Editing a nanobody against the bacterial ribonuclease VapC

Target, ribonuclease VapC: MKNSVFVDTSGWANLFIKTEPDHPYAVEWFTQARQQKYLMVTSNYIVLELVALLNSPLRVPRPQIFQYIDAIHSAPYLQLVRVNQQIENAAWELLKKRLDKTWSLVDATSFIIMQQLEITNALTSDHHFDQAGFVRLLKS

Starting nanobody: QLQLVESGGGLVQAGGSMRLSCAASGTIINYLMGWHRQAPGKQRELVAKILGRGTSYDDSVKGRFTISRDNTKNTVYLQMNSLKVEDTAVYYCAAIDVNYNFRKYWGQGTQVTVSS

The two are predicted to dock like this:
């Protein structure tokens, strides 16, 4: 299913922050996906991680952070999945099975969501998504 | 506990159109709704899915099939146009609870037969 996408923390950073290496490509890709009404997903764990990233090390002013997060919450084309106990437990078990990987819990919850919703594309620059068998769209 | 009942299947000539309906026993607003199909001797395959305003289609049906939902009627539709013999299958409605437990619910299926 090519017209669905998960947006992770680095994906959002590239969309919002003009100085990020993949910003122009991320904006163009996202705009076209939105116009074509792609199934577009993120999670509350991604939002939590993004707020932390925007504060440090990116040092985005707090009013602008609020604007970015409000835009995520108000976007009618975007589905925000809440990580519940079941997803967190499945993610934790995934981490235990892959001692050979350095995936974060946030990464693992993203992989579980993508698996459950049959989403293969990720708007991300994080190579962990490649390692988990997904398609990483930001390749610079 | 969500129950799904498909309807609208039957016999149709190649090149024709058909609309499937899936009535849910409760609100579907927080569910990923989908249509799957299983042809004789083949595995069940995802055909289309919808969550909120976003849709996704298998390449074999893109441009011919349209998934839609009516949240006030708790109903999901599959509009099938330009039908081909290879679209012959049992079509199943599915729902995934994306807000709570990611439990998957299935309907009983409706037969679609496309004759040449």
């Amino acid at each position: 299913m090519k017209n669905s996408v998960f947006v992770d923390t680095s994906g959002w950073a590239n969309l919002f922050i003009k100085t990020e290496p993949d910003h122009p490509y991320a904006v163009e890709w996202f705009t076209q996906a939105r116009q074509q009404k792609y199934l577009m997903v993120t999670s509350n764990y991604i939002v939590l991680e993004l707020v932390a990233l925007l504060n440090s090390p990116l040092r985005v002013p707090r009013p602008q952070i609020f604007q970015y997060i409000d835009a995520i919450h108000s976007a009618p084309y975007l589905q925000l999945v809440r990580v519940n106990q079941q997803i967190e437990n499945a993610a934790w078990e995934l981490l235990k099975k892959r001692l050979d990987k350095t995936w974060s819990l946030v990464d693992a919850t993203s992989f579980i969501i993508m698996q459950q919703l049959e989403i293969t594309n990720a708007l991300t620059s994080d190579h962990h998504f490649d390692q988990a068998g997904f398609v990483r769209l930001l390749k610079s | 506990q969500l129950q799904l009942v498909e309807s609208g299947g039957g016999l149709v000539q190649a090149g024709g159109s058909m609309r499937l309906s899936c009535a849910a026993s409760g609100t579907i607003i927080n569910y990923l709704m989908g249509w799957h199909r299983q042809a004789p001797g083949k595995q069940r395959e995802l055909v289309a899915k919808i969550l909120g305003r976003g849709t996704s289609y298998d390449d074999s049906v893109k441009g011919r099939f349209t998934i839609s939902r009516d949240n006030t009627k708790n109903t999901v539709y599959l509009q099938m146009n330009s039908l081909k013999v290879e679209d012959t299958a049992v079509y199943y409605c599915a729902a995934i609870d994306v807000n709570y437990n990611f439990r998957k619910y299935w309907g009983q299926g409706t037969q679609v037969t496309v004759s040449s």

The site on VapC took in the N-terminal residues, the strand residues Leu39, Gln79 and Val81, and a patch around Ile87, Leu117 and Glu118. The nanobody's CDR2 lay mainly against the N-terminus and strands, while CDR3 covered the patch. Residues are numbered sequentially along each chain, not by an antibody scheme. All structures and binding outcomes described here were predicted by a model rather than measured.

Round 1 changed the binder's Leu32 to Thr in CDR1, where the leucine had packed against target Leu117. Predicted binding was much weaker, and the starting design remained the current lead. The model could not place the variant with confidence. Threonine is shorter and more polar than leucine, so it probably made a poor partner for the hydrophobic target side chain.

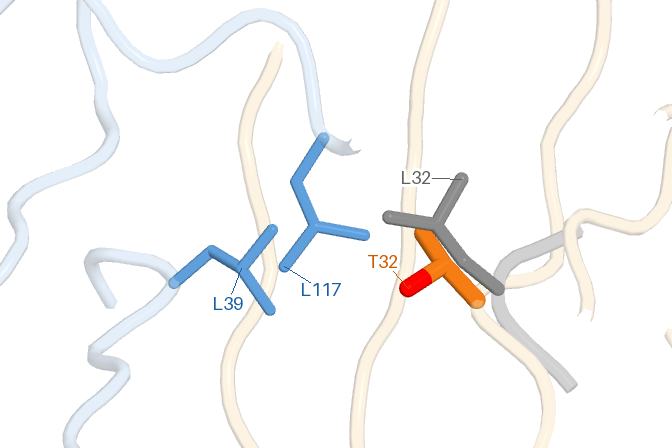
Leu32 to Thr is shown near target Leu39 and Leu117, with the old side chain gray, the new one orange and target residues blue. Only one of the repeated predictions is pictured each time, with dashes for its possible hydrogen bonds; the discussion ignores those that don't recur across predictions.

In round 2 the edit was Leu51 to Tyr, at a CDR2 position that rested on target Leu39 and Gln79. The variant was superior by the score and became the current lead. Tyrosine kept both contacts and also reached target Val41. Elsewhere in CDR2, Lys49 gained a hydrogen bond to target Ser4, Arg53 packed against target Tyr77, and Thr55 added a backbone hydrogen bond with target Leu39. The broad ring probably covered the strand surface more fully and helped the neighboring binder residues settle against it.

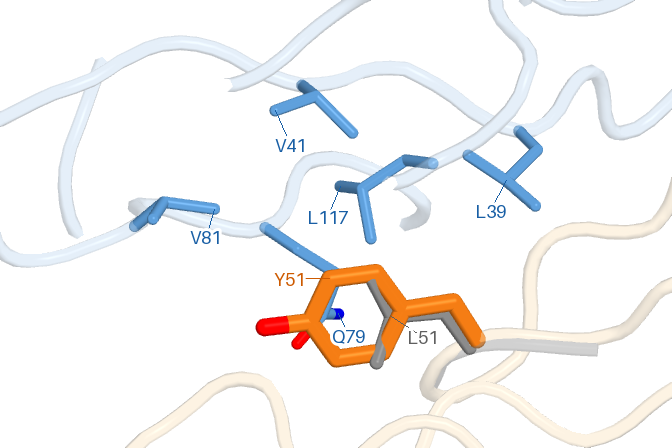
Leu51 to Tyr is shown with target Leu39, Val41, Gln79, Val81 and Leu117.

Round 3 took the adjacent CDR2 residue, Gly52, to Thr. The glycine had only grazed target Gln79. Predicted affinity fell sharply, and no reliable pose emerged. So light a contact does not explain the loss, but glycine fits tight spaces and permits unusual backbone angles, either of which the loop may have needed.

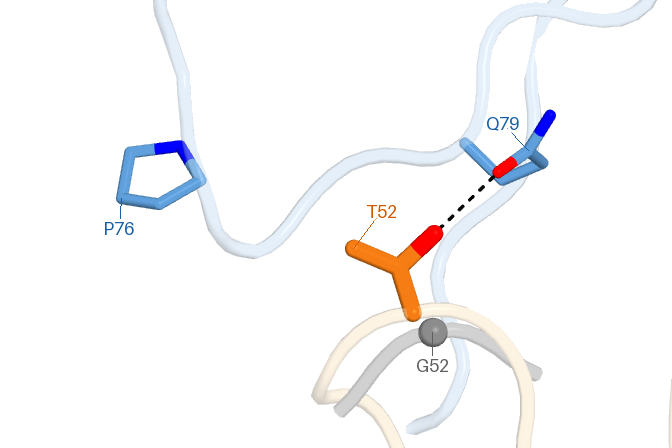
Gly52 to Thr is shown beside target Pro76 and Gln79.

Round 4 changed Asn101 to Asp in CDR3, where the asparagine had made a backbone hydrogen bond to target Gln86. This variant was expected to be a much weaker binder. Aspartate only brushed target Asn84 and Gln86, without the hydrogen bond, and binder Tyr51 lost its packing on target Val41. Since the two side chains are similar in shape, the added negative charge may have shifted CDR3 and disturbed the wider fit.

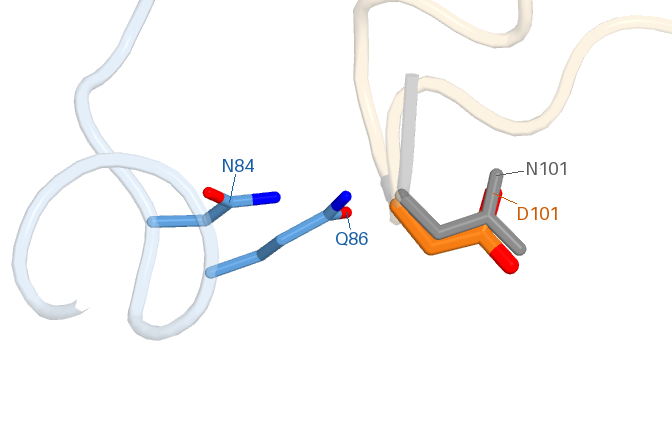
Asn101 to Asp is shown with target Asn84 and Gln86.

In round 5 the same binder residue, with its backbone bond to target Gln86, underwent a different edit, Asn101 to Leu. The result was far inferior by the score, and its placement on the target was uncertain. Leucine is uncharged, so charge alone could not account for the sensitivity of this position. Asparagine's neutral, polar amide may have supported the loop in a way neither replacement could.

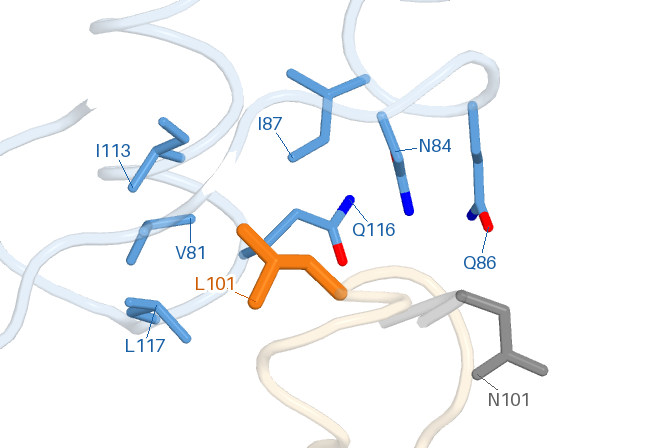
Asn101 to Leu is laid onto the earlier design's pose, near target Asn84, Gln86, Ile87 and Gln116.

Round 6 changed Tyr51 to Val in CDR2, replacing the ring that lay across target Leu39, Val41 and Gln79. Predicted binding was far weaker, with no dependable model of the complex. Valine is hydrophobic but shorter than either tyrosine or the original leucine, and it probably could not span these strand residues.

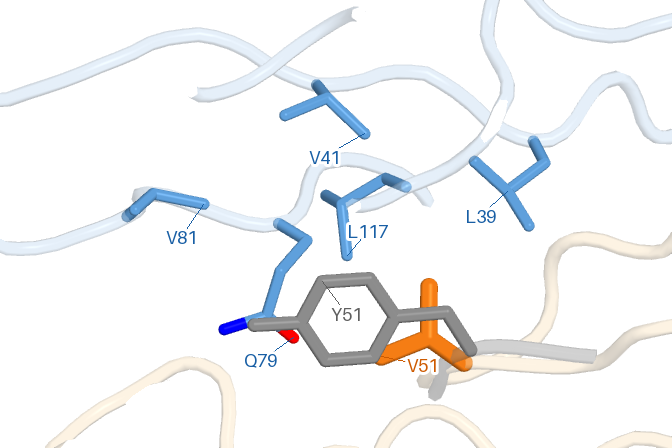
Tyr51 to Val is shown among target Leu39, Val41, Gln79, Val81 and Leu117.

The edit in round 7 was Ile50 to Tyr, at a CDR2 residue in marginal contact with target Leu39. Predicted affinity fell steeply, and the model found no convincing arrangement of the two proteins. The contacts offered little explanation. Isoleucine may have served the nanobody's own packing, with the bulkier tyrosine displacing its interface neighbors Lys49 and Tyr51.

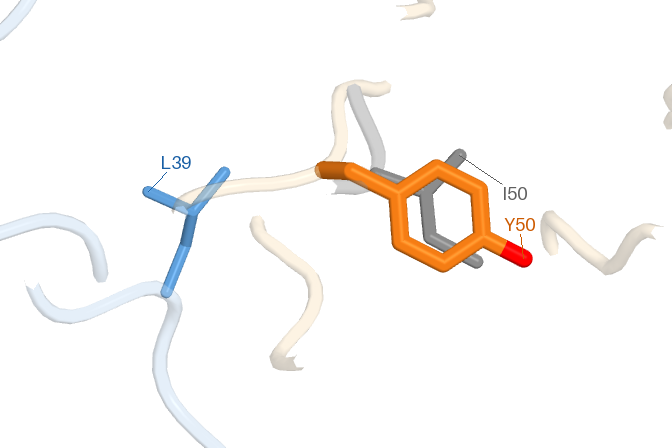
Ile50 to Tyr is laid onto the earlier design's pose beside target Leu39.

Round 8 changed Lys49 to Ser. This CDR2 lysine had packed against target Met1 and Leu39 and formed hydrogen bonds to target Ser4 and the backbone of Leu117 and Glu118. The variant was far inferior by the score and could not be positioned reliably. Lysine offers a long nonpolar stem for packing and a charged tip that donates hydrogen bonds. Serine was presumably too short to do either job here.

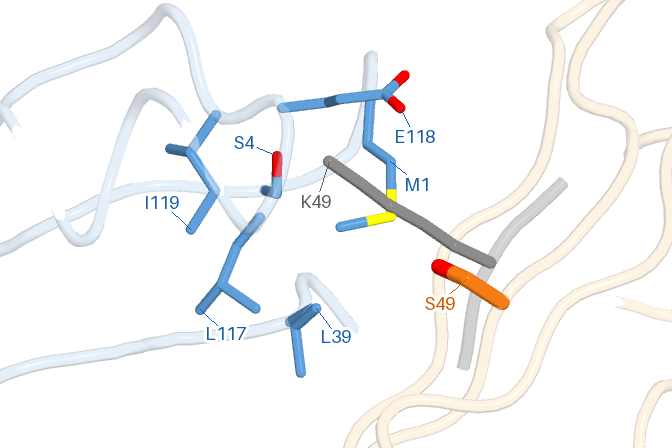
Lys49 to Ser is shown with target Met1, Ser4, Leu39, Leu117, Glu118 and Ile119.

Round 9 changed Tyr51 to Gln, at the CDR2 position covering target Leu39, Val41 and Gln79. The variant was expected to bind much more weakly, and its pose was left in doubt. Glutamine reaches farther than valine, but it is flexible and polar. Taken together, the residues tried here suggested a need for both reach and nonpolar surface, which leucine supplied in part and tyrosine more fully.

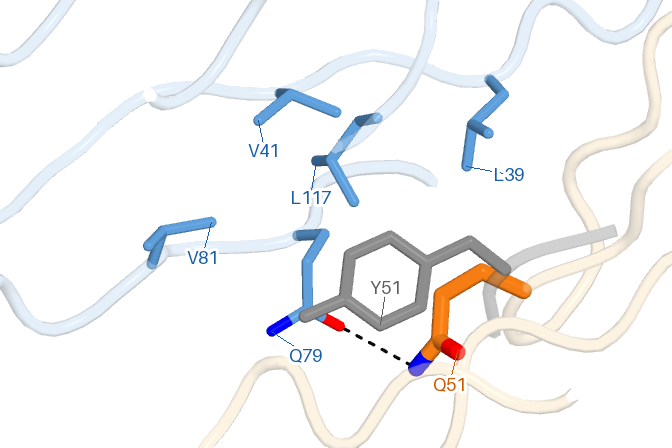
Tyr51 to Gln is shown against target Leu39, Val41, Gln79, Val81 and Leu117.

In round 10 the edit was Val98 to Thr in CDR3, where valine had packed against target Val81. Predicted affinity rose, and this variant, carrying both Tyr51 and Thr98, became the current lead. Threonine gave up the packing and made only glancing contact with target Leu117, so the contacts did not explain the gain. A hydroxyl in place of a methyl group may have suited a partly exposed position while preserving the branched shape.

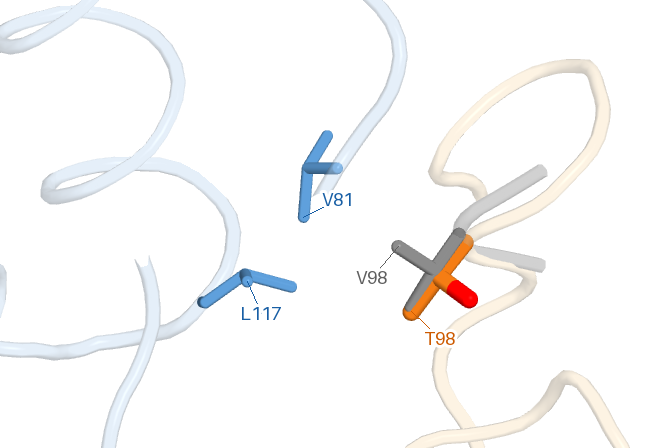
Val98 to Thr is shown near target Val81 and Leu117.

Round 11 changed Thr55 to Asp in CDR2. The threonine's backbone had been hydrogen bonded to the backbones of target Lys37 and Leu39. Predicted binding was much weaker. Aspartate retained only the bond to Lys37, although binder Leu46 picked up packing on target Glu118, and binder Tyr51 on target Leu117. Threonine favors an extended, strand-like backbone more than aspartate does, so the edit probably loosened the pairing. A side chain can matter in this way even when the backbone makes the bonds.

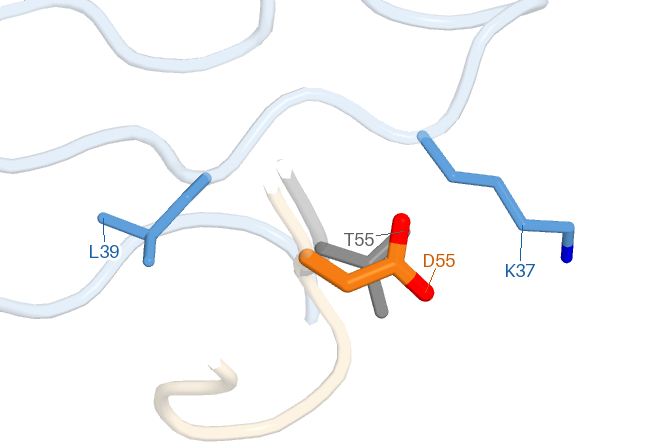
Thr55 to Asp is shown alongside target Lys37 and Leu39.

Round 12 applied Asn101 to Leu to the current lead, whose CDR3 now held Thr98 and whose asparagine only skimmed target Gln86. Predicted affinity again fell a long way, and no trustworthy pose was obtained. That asparagine mattered even with so little target contact supported the inference that it helped shape the binder's loop.

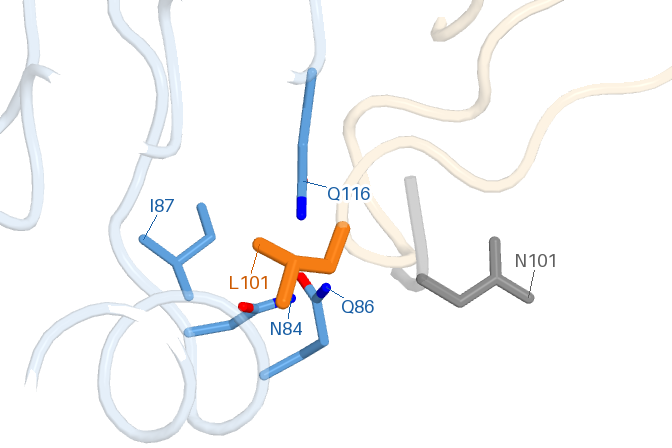
Asn101 to Leu is laid onto the earlier design's pose, with target Asn84, Gln86, Ile87 and Gln116.

In round 13 the edit was Gly54 to Val. This CDR2 glycine had lightly touched target Lys37, Tyr38, Leu39 and Tyr77. The variant was far inferior by the score, and the model could not settle where it sat. With the target so close, there was probably no room for a branched side chain, and valine may also have strained the turn leading into binder Thr55.

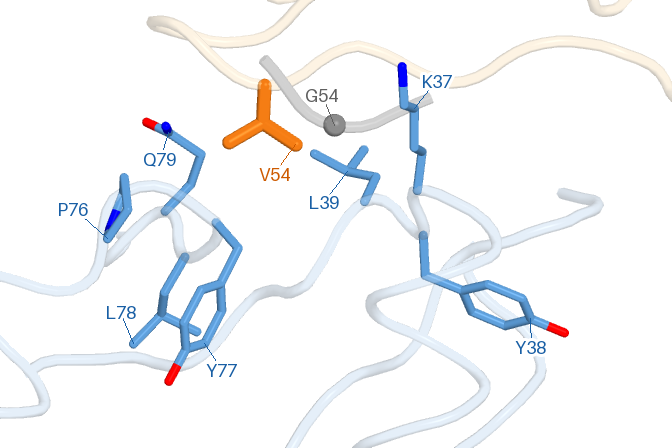
Gly54 to Val is shown among target residues including Lys37, Tyr38, Leu39 and Tyr77.

Round 14 changed Ser56 to Ala, where CDR2 rested against target Asn3 and Ser4. Predicted binding was stronger, and Ala56 joined Tyr51 and Thr98 in the current lead. Alanine kept both contacts and added target Met1. Binder Ile96 also gained packing on target Glu118, while a salt bridge between binder Asp59 and target Lys2 was lost. Serine's hydroxyl had made no hydrogen bond to the target, so a small nonpolar side chain was probably easier to bury beside the methionine.

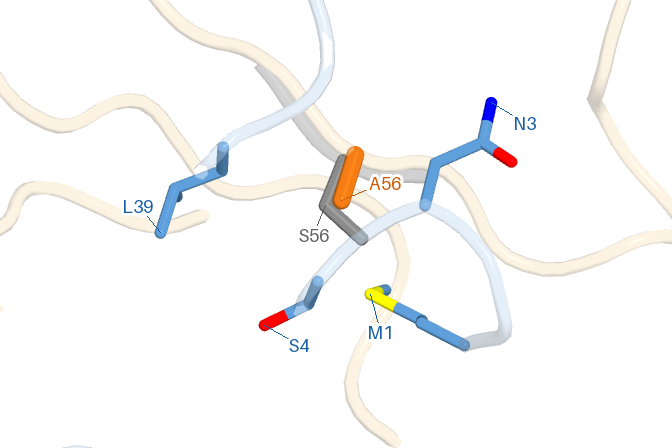
Ser56 to Ala is shown with target Met1, Asn3, Ser4 and Leu39.

Round 15 changed Leu32 to Ile, at the CDR1 contact with target Leu117. The variant was expected to be a far weaker binder and had no well-defined pose. Isoleucine matches leucine in size and is similarly hydrophobic, but like threonine it branches next to the backbone. The two edits at this position therefore suggested that leucine's shape mattered, beyond its nonpolar character.

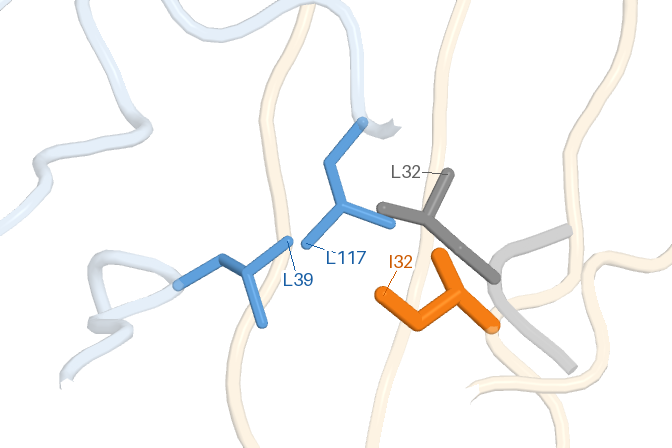
Leu32 to Ile is shown near target Leu39 and Leu117.

In round 16 the edit was Tyr57 to Arg, at a CDR2 residue that just reached target Met1. Predicted affinity was essentially unchanged, and the current lead was kept. Arginine touched Met1 just as lightly, and binder Ile96 lost its packing on target Glu118. The position probably lay at the rim of the interface, where either long side chain could be accommodated.

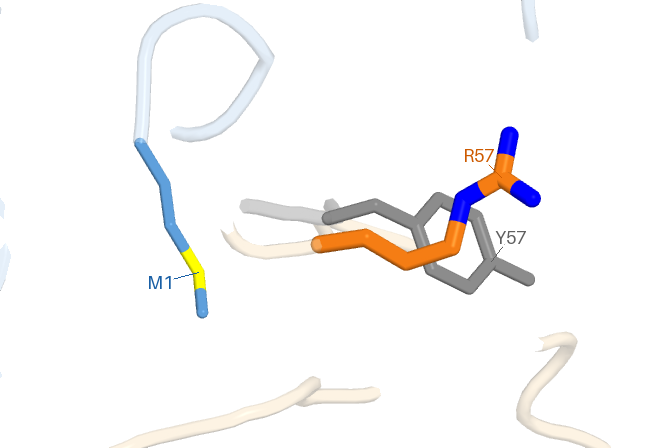
Tyr57 to Arg is shown beside target Met1.

The best design overall came from round 14 and combined Leu51 to Tyr, Val98 to Thr and Ser56 to Ala. Its predicted binding was far stronger than that of the starting nanobody, and its interface was modelled with confidence.

Final nanobody: QLQLVESGGGLVQAGGSMRLSCAASGTIINYLMGWHRQAPGKQRELVAKIYGRGTAYDDSVKGRFTISRDNTKNTVYLQMNSLKVEDTAVYYCAAIDTNYNFRKYWGQGTQVTVSS

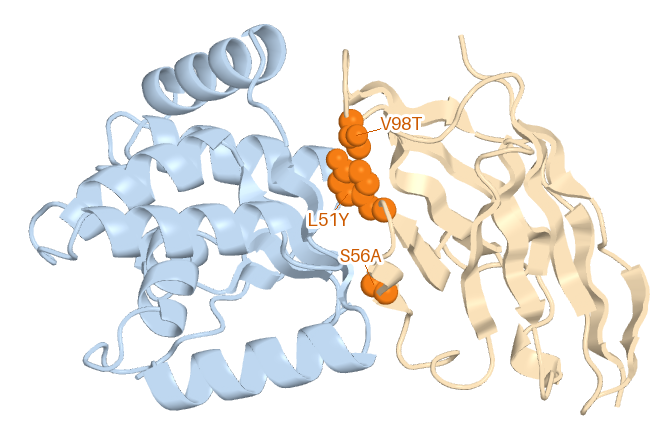
The whole final complex is shown with the target pale blue, the binder pale orange and the side chains that differ from the start as orange spheres.

Against this target, the predictions favored a binder with CDR2 fitted closely to the strands and N-terminus. That meant a long hydrogen bond donor at Lys49, a broad aromatic ring at Tyr51, a strand-favoring residue at Thr55 and a small nonpolar one at Ala56. In the other loops they favored Leu32 against target Leu117, and neutral polar side chains at binder Thr98 and Asn101. CDR3 also supplied hydrophobic packing around target Leu117 through Ile96 and Phe102, a backbone hydrogen bond from Tyr100 to target Asn84, and a salt bridge from Lys104 to target Glu118, although no edit tested these.

The predictions disfavored shortening the binder's Lys49 or Tyr51, enlarging Ile50, and placing a residue branched next to the backbone at Leu32, Gly52 or Gly54. They also disfavored aspartate at Thr55 and either aspartate or leucine at Asn101. Several of these sensitive residues hardly met the target, so sparse contact was a poor guide to which positions could be changed freely.